An exposed β-strand edge poses a double chemical problem: a binder has to satisfy its free backbone hydrogen-bonding groups while fitting side chains to the surface around it. In this target, a DUF1257 domain-containing protein from Myxococcia, that surface included a neighbouring helix and several loops, with a mixture of aliphatic, aromatic and charged residues.

Target sequence: MNKMKKKIAHDWNCRILSCACRPTQLAEHDMSHFTTVETKIKNIARLEQVLEELGHKFTKAEAGQKVLVKGYLGQTTEADLVIHASKTYEIGVNIDAETGSATFVADWEFIEQTAGYDQGEFTRGVMQRYAYHTVKDEISKRGYTLEEETVDDDNHIHVTVSSWSD

The starting design was an 89-residue minibinder: QFFLRLKFKEKGGAPRYTLTIQPLKDVEDYSALDKFNEEMKPLYDEFIEEFDKQKGAKKASKKLKKLGKEIEKKQNKFIKDNPQYFPNQ

In silico complex, binder last:
């Protein structure tokens, strides 16, 4: 009983805190312009919902397959999902087999020239909306009353809950 | 990176808290944030555990009020000590 309740409380904090996202530069040996942004996103269905809400068009790979992600000079890489950021350049989403976490891979320099947003804008928008849905789902699971949900002028998300479920 | 704030509200009614998810500046080193988040986990866990016990309560327990004030104090200290993370400061 106590272990299960502590596990639930721990998961709440870990899910909220794991909304953090940090770019990581991976070793390159083939002269590719593709670079990767690591995330702690593990709920891929929620990521898909977020992409739809933000107006991103995307194509999912069929089971057991990959899709191609367009980069500089006709270069391509493989991904589990491709976001059609522009006509010429795309953003790939890969699911790490060991962690289950999503990563974004793209030729970010050319995404920034063609898509109307840069790497930071894309990543912050996705992670913020993902965090919002994570918080809402946890509030619902715990039976709290949601009293307020707002986004202010500084792009801070505020969620207020009460212990009453009526 | 995002900074998670938890603010307990105790005025005149049922226990409430607000979670704020605010973006931070892009910097090269987030180790102070990572350390803060690790140090805060047990305090957040204790707060949520006590908050869950308050379901249906019309007034916050003394323990919940104390935890809320401690969390706010530590968050405010972190913000003061780490202005490099926060825009317009």

All structures and outcomes described here were computed, and none was measured experimentally. The binder's second strand paired with the target strand bearing I157, V159 and V161, while its first strand and first helix made contacts alongside. Each round tested one replacement in the parent, meaning the best design up to that point.

## Round 1: Q22R

Q22R, in the binder's second strand, left predicted affinity about where it was. Glutamine lay against target H156 and arginine did the same, with no partner for its added charge. The starting design remained the parent.

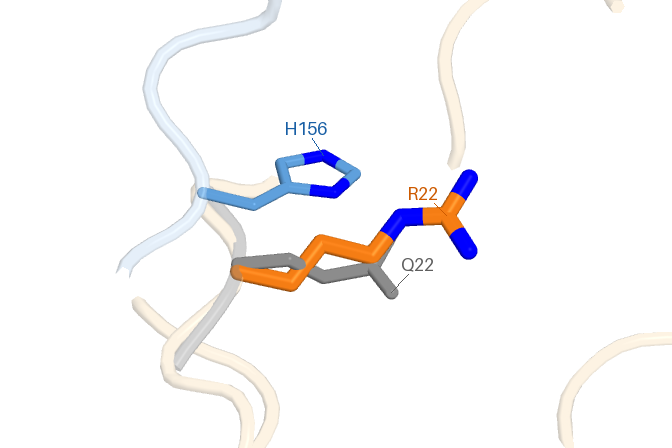
Q22R beside target H156, with the old side chain in gray, the new one in orange and target residues in blue. Dashes in these pictures mark polar contacts in a single prediction; the text follows the consensus of the predictions, so the two can differ.

## Round 2: A32E

A32E, in the binder's first helix, scored level with the parent and was not kept. Neither alanine nor glutamate made lasting contact with the target, so the carboxylate probably had little to offer the interface.

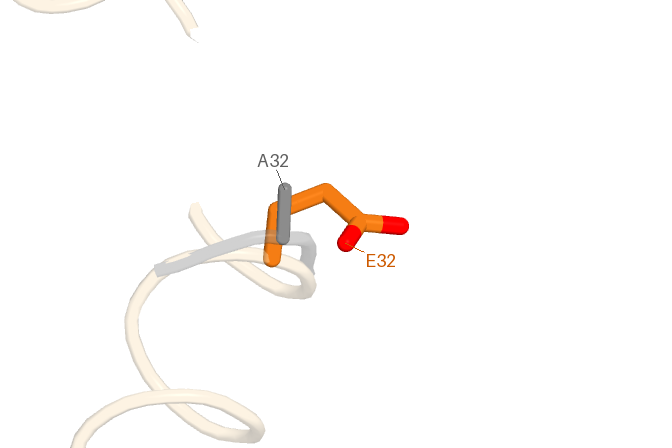
A32E, with no target residue near enough to be drawn.

## Round 3: Y17M

With Y17M, in the binder's second strand, the modelled interaction got much stronger. Like tyrosine, methionine rested against target Y144 and V161 and kept the backbone hydrogen bond to V161. The differences lay elsewhere along the strand. Binder I21 gained contacts with Y132 and V135 on the target helix, while binder A14 lost target W164, binder P15 lost its backbone bond to target S163, and binder T18 no longer nestled against target T160.

A slimmer, flexible hydrophobic side chain may have let the strand settle better against the helix, though the contacts alone did not establish this. The Y17M design became the parent.

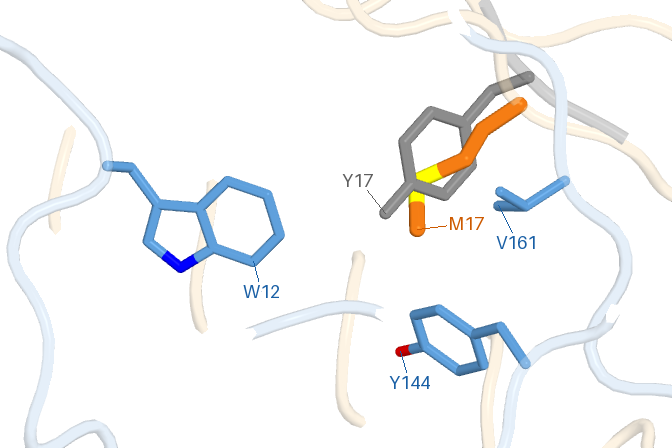
Y17M with target W12, Y144 and V161.

## Round 4: T20I

T20I, further along the same strand, was predicted neither to improve nor to impair binding. Threonine both touched and hydrogen-bonded to target H158, whereas isoleucine kept only the nonpolar contact. The bond was apparently dispensable, or was offset by the larger hydrocarbon surface. Threonine stayed.

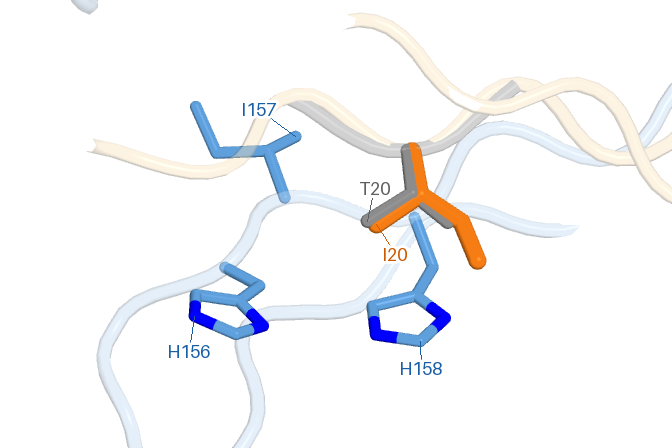
T20I with target H156, I157 and H158.

## Round 5: Q22R

Q22R, now tried alongside M17, made no appreciable difference to the modelled interaction. Either side chain leaned on target H156, and arginine again formed no salt bridge. The parent kept glutamine.

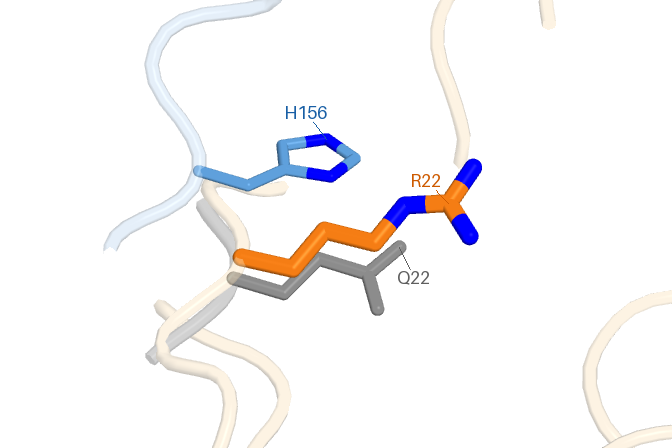
Q22R next to target H156.

## Round 6: I48V

Predicted affinity held steady with I48V, in the binder's first helix. Isoleucine reached both W12 and R142 of the target, and the shorter valine reached only R142. Binder F51 meanwhile picked up target V161, which may have compensated. The replacement was not carried forward.

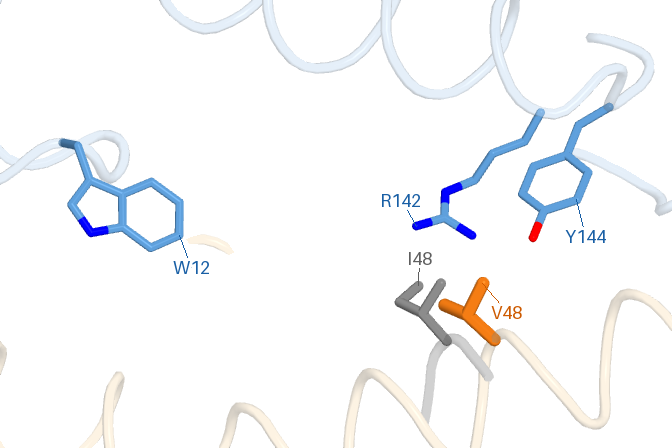
I48V with target W12, R142 and Y144.

## Round 7: M17D

M17D was predicted to destabilize the complex severely. Aspartate preserved the backbone hydrogen bond to target V161 but gave up methionine's side-chain contacts with target Y144 and V161. Binder L19 also lost target V135, although binder A14 regained target W164.

A short, charged side chain is costly to strip of water and covers little nonpolar surface, which probably explains the loss. Taken together, the three residues tried here suggested a preference for a hydrophobic side chain less bulky and rigid than tyrosine. Methionine was retained.

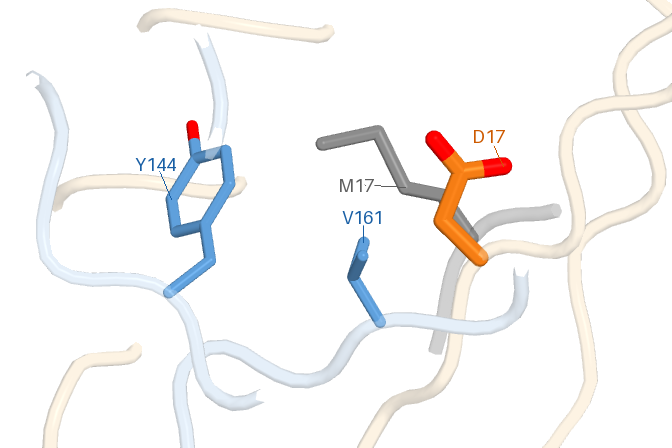
M17D with target Y144 and V161.

## Round 8: F2E

F2E, in the binder's first strand, was predicted to improve binding. Glutamate lay against M127 and Q128 of the target helix, as phenylalanine had. Elsewhere, binder K11 gained a salt bridge to target E147, and binder T18 came into contact with target H158.

The local contacts did not explain the gain. An acid might suit the neighbourhood of target R124, but no salt bridge between the two appeared. The design carrying both F2E and Y17M became the parent.

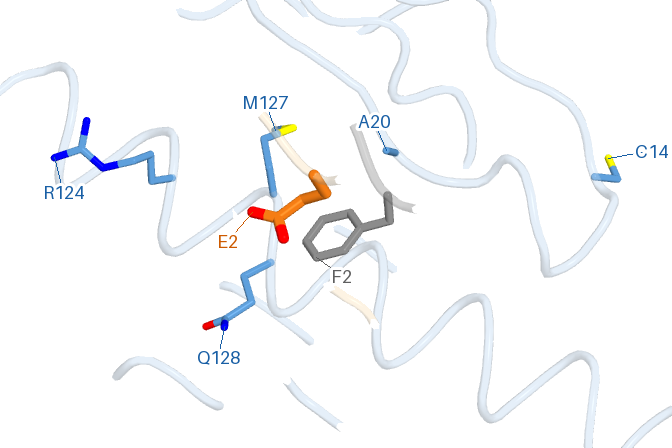
F2E with target C14, A20, R124, M127 and Q128.

## Round 9: T20I

On this parent, T20I scored neither above nor below threonine to any meaningful degree. Isoleucine again stayed against target H158 without the hydrogen bond, and binder I21 added a side-chain contact with target I157. The exchange brought no net benefit and was dropped.

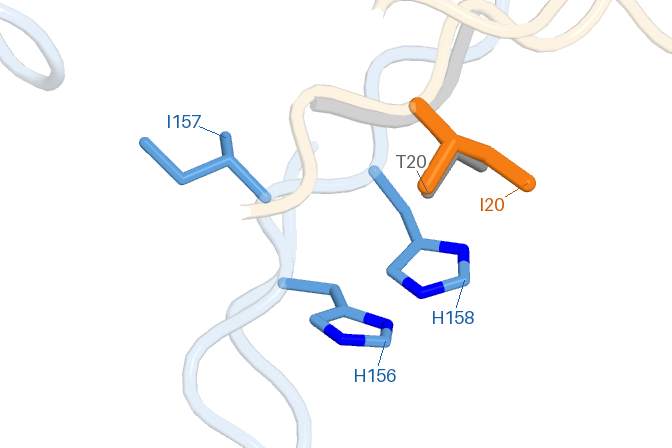
T20I beside target H156, I157 and H158.

## Round 10: L33H

The modelled interaction was essentially unchanged by L33H, in the binder's first helix. Although target R22 was nearby, neither leucine nor histidine engaged the target consistently. Leucine stayed in place.

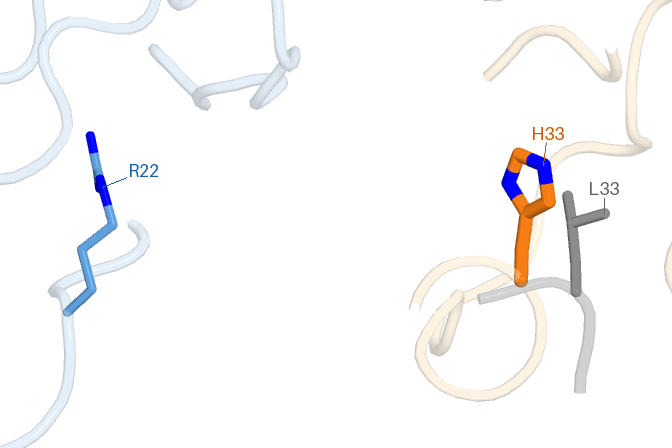
L33H near target R22.

## Round 11: N37Y

N37Y, one helical turn further on, gave much the same predicted affinity as the parent. Tyrosine reached target L17, whereas asparagine had no regular partner. Binder Q1 and A14 gained contacts with target A20 and W164 respectively, but the salt bridge from binder K11 to target E147 disappeared. Touching more of the target was not enough, and the parent stood.

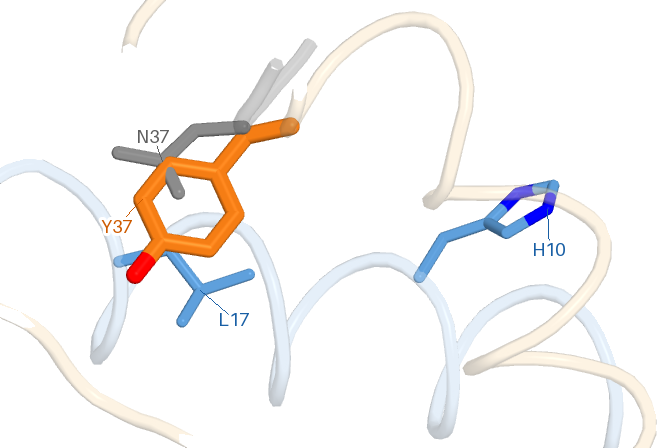
N37Y with target H10 and L17.

## Round 12: E28N

E28N, in the loop before the binder's first helix, had no clear effect on predicted binding and was set aside. Neither side chain held on to the target. Binder I48 gained target R142 and binder K55 gained target S163, while the K11 salt bridge was lost, all without a net effect.

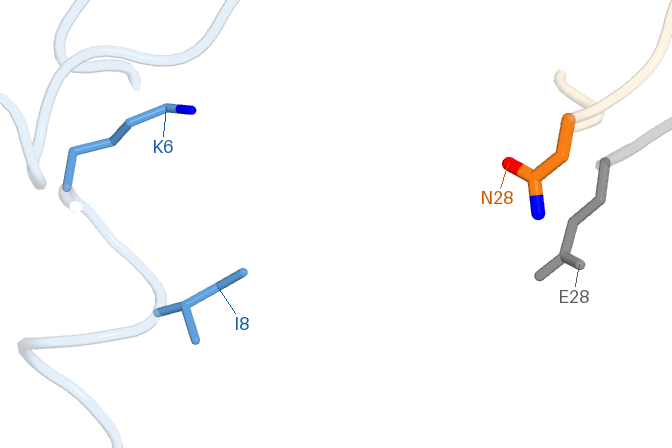
E28N with target K6 and I8.

## Round 13: L19R

L19R, in the middle of the binder's second strand, scored on a par with the parent. Arginine kept leucine's contact with target V135 and its backbone bond to target V159, and it added a salt bridge to target E138. Binder I21 and I48 also gained contacts with target I157 and R142 respectively.

Arginine's long aliphatic stem probably stood in for leucine, while the salt bridge may only have repaid the cost of bringing a charge into the interface. Leucine was kept.

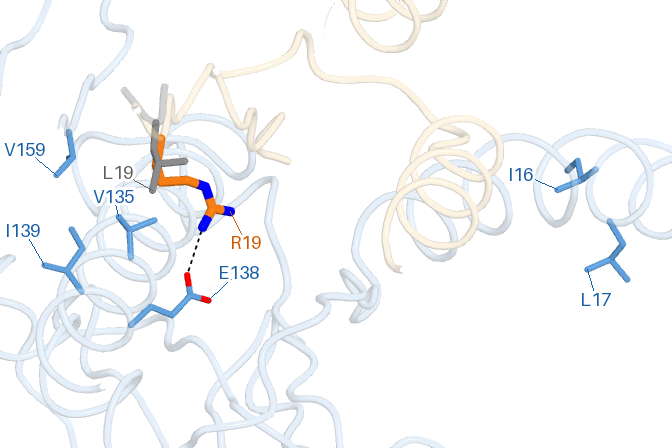
L19R with target I16, L17, V135, E138, I139 and V159.

## Round 14: R16K

R16K, earlier in that strand, was predicted to leave the complex about as stable as before. Lysine preserved the salt bridge to target E147 and lay against target T160 instead of S162, while binder K11 lost its own bridge to E147. Either basic residue seemed adequate here, and arginine remained.

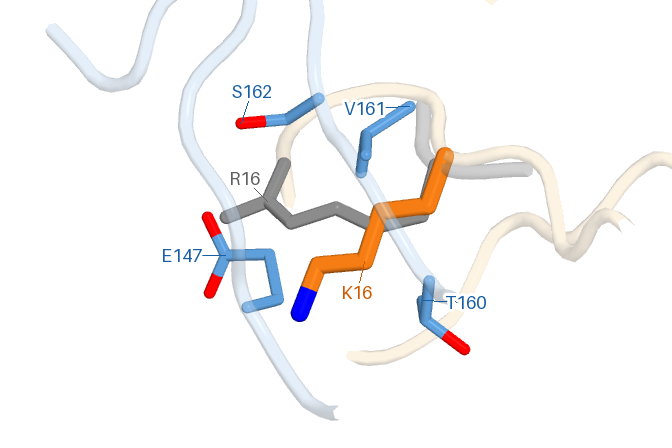
R16K with target E147, T160, V161 and S162.

## Round 15: L6M

Predicted affinity hardly moved with L6M, in the binder's first strand. Neither hydrophobic residue made a persistent target contact, and the accompanying loss of contact between binder T18 and target H158 had no evident cost. The parent was unchanged.

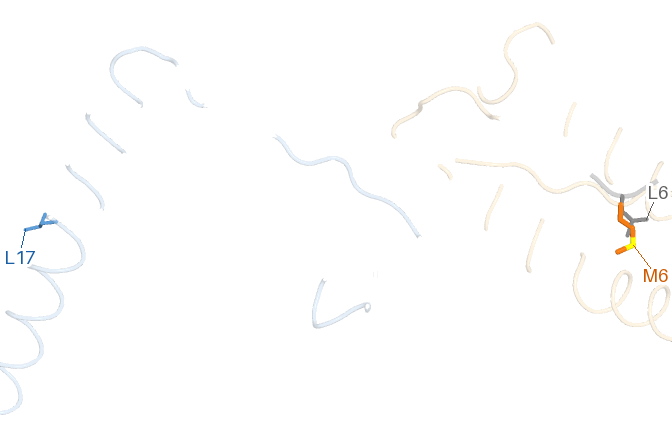
L6M near target L17.

## Round 16: E28Q

E28Q left the modelled interaction about as strong as the parent's and was not adopted. Glutamine, like glutamate and asparagine, found no stable partner from this loop. The salt bridge between binder K11 and target E147 again vanished without apparent penalty.

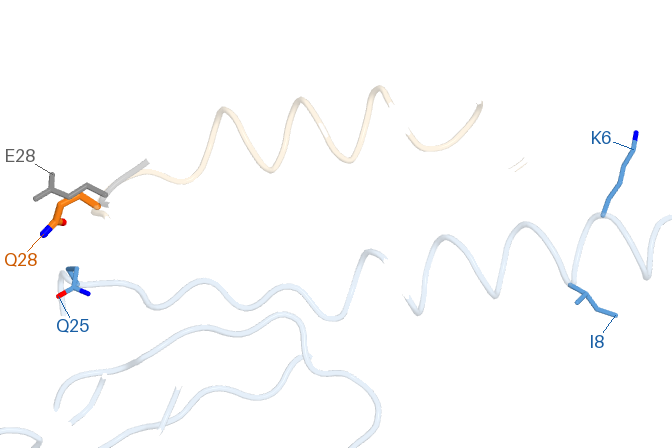
E28Q with target K6, I8 and Q25.

## Round 17: G56A

G56A, in the loop after the binder's first helix, was neutral for predicted binding. Glycine had only grazed target W164, and alanine made no sustained contact. The binder shifted on the target, bringing its A14, P15 and K58 against W164 and breaking the K11 salt bridge. The new arrangement offered no advantage, so glycine stayed.

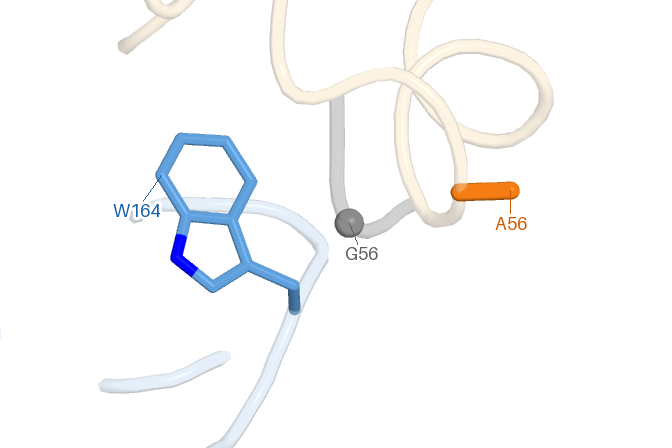
G56A near target W164.

## Round 18: F51G

With F51G, in the binder's first helix, the modelled interaction got much weaker. The phenyl ring had spanned target Y144, V161, S162 and S163, whereas glycine merely brushed Y144. Binder M17 also lost Y144, binder T18 lost target H158, and the K11 salt bridge broke. New contacts from binder P15 to target W164 and from binder T20 to target H156 did not make up for this.

F51 and M17 probably formed one hydrophobic cluster with the target, which removing the ring disrupted. Glycine may also have loosened the helix. Phenylalanine was retained.

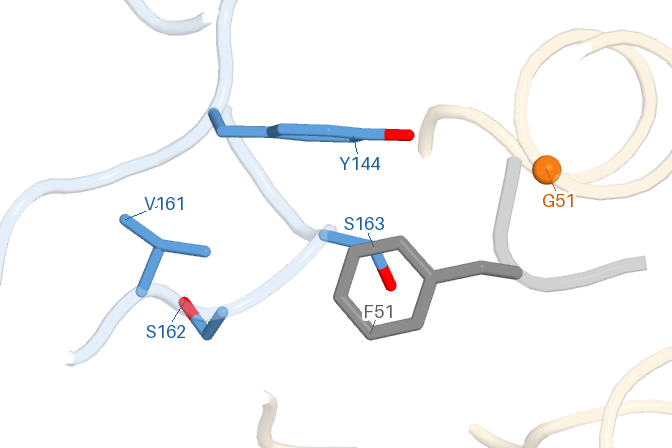
F51G with target Y144, V161, S162 and S163.

## The final design

The best design overall was the parent established in round 8, carrying F2E and Y17M. It scored far above the starting design, and its interface was predicted with confidence.

Final sequence: QEFLRLKFKEKGGAPRMTLTIQPLKDVEDYSALDKFNEEMKPLYDEFIEEFDKQKGAKKASKKLKKLGKEIEKKQNKFIKDNPQYFPNQ

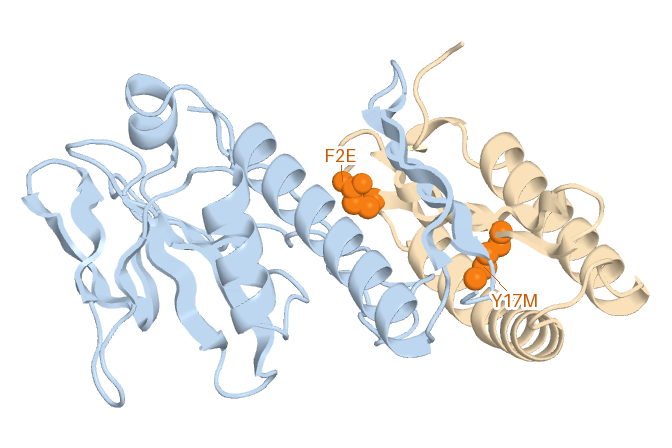
The whole final complex, with the target in pale blue, the binder in pale orange and the side chains changed by F2E and Y17M as orange spheres.

## What this target wants from a binder

The predictions favored a strand paired with the target's edge, with binder positions 17, 19 and 21 making backbone hydrogen bonds to target V161, V159 and I157. Pairing alone was not sufficient, as the largest effects came from the side chains covering target Y144 and V161. There the predictions favored a flexible hydrophobic residue at binder position 17, with methionine far ahead of tyrosine and aspartate, and a large side chain at 51, where phenylalanine was compared only with glycine.

Against the target helix, binder I21 covered A131, Y132 and V135, though it was never varied. Position 19 accepted leucine or arginine, both of which offered an aliphatic stretch to target V135, and position 2 did better with glutamate than with phenylalanine. Salt bridges surrounded this core, joining binder R16, D26, D34 and D52 to target E147, R124, R22 and R142 respectively. Lysine served about equally well at 16, and the three aspartates went untested.

The changes to avoid, on these predictions, were a short acid at position 17 and removal of the ring at 51. The replacements tried at binder positions 20, 22 and 48, and at positions with little or no target contact, made little difference, even when they added a contact. The predictions rewarded a good fit over target Y144 and V161 more than extra contacts around the rim.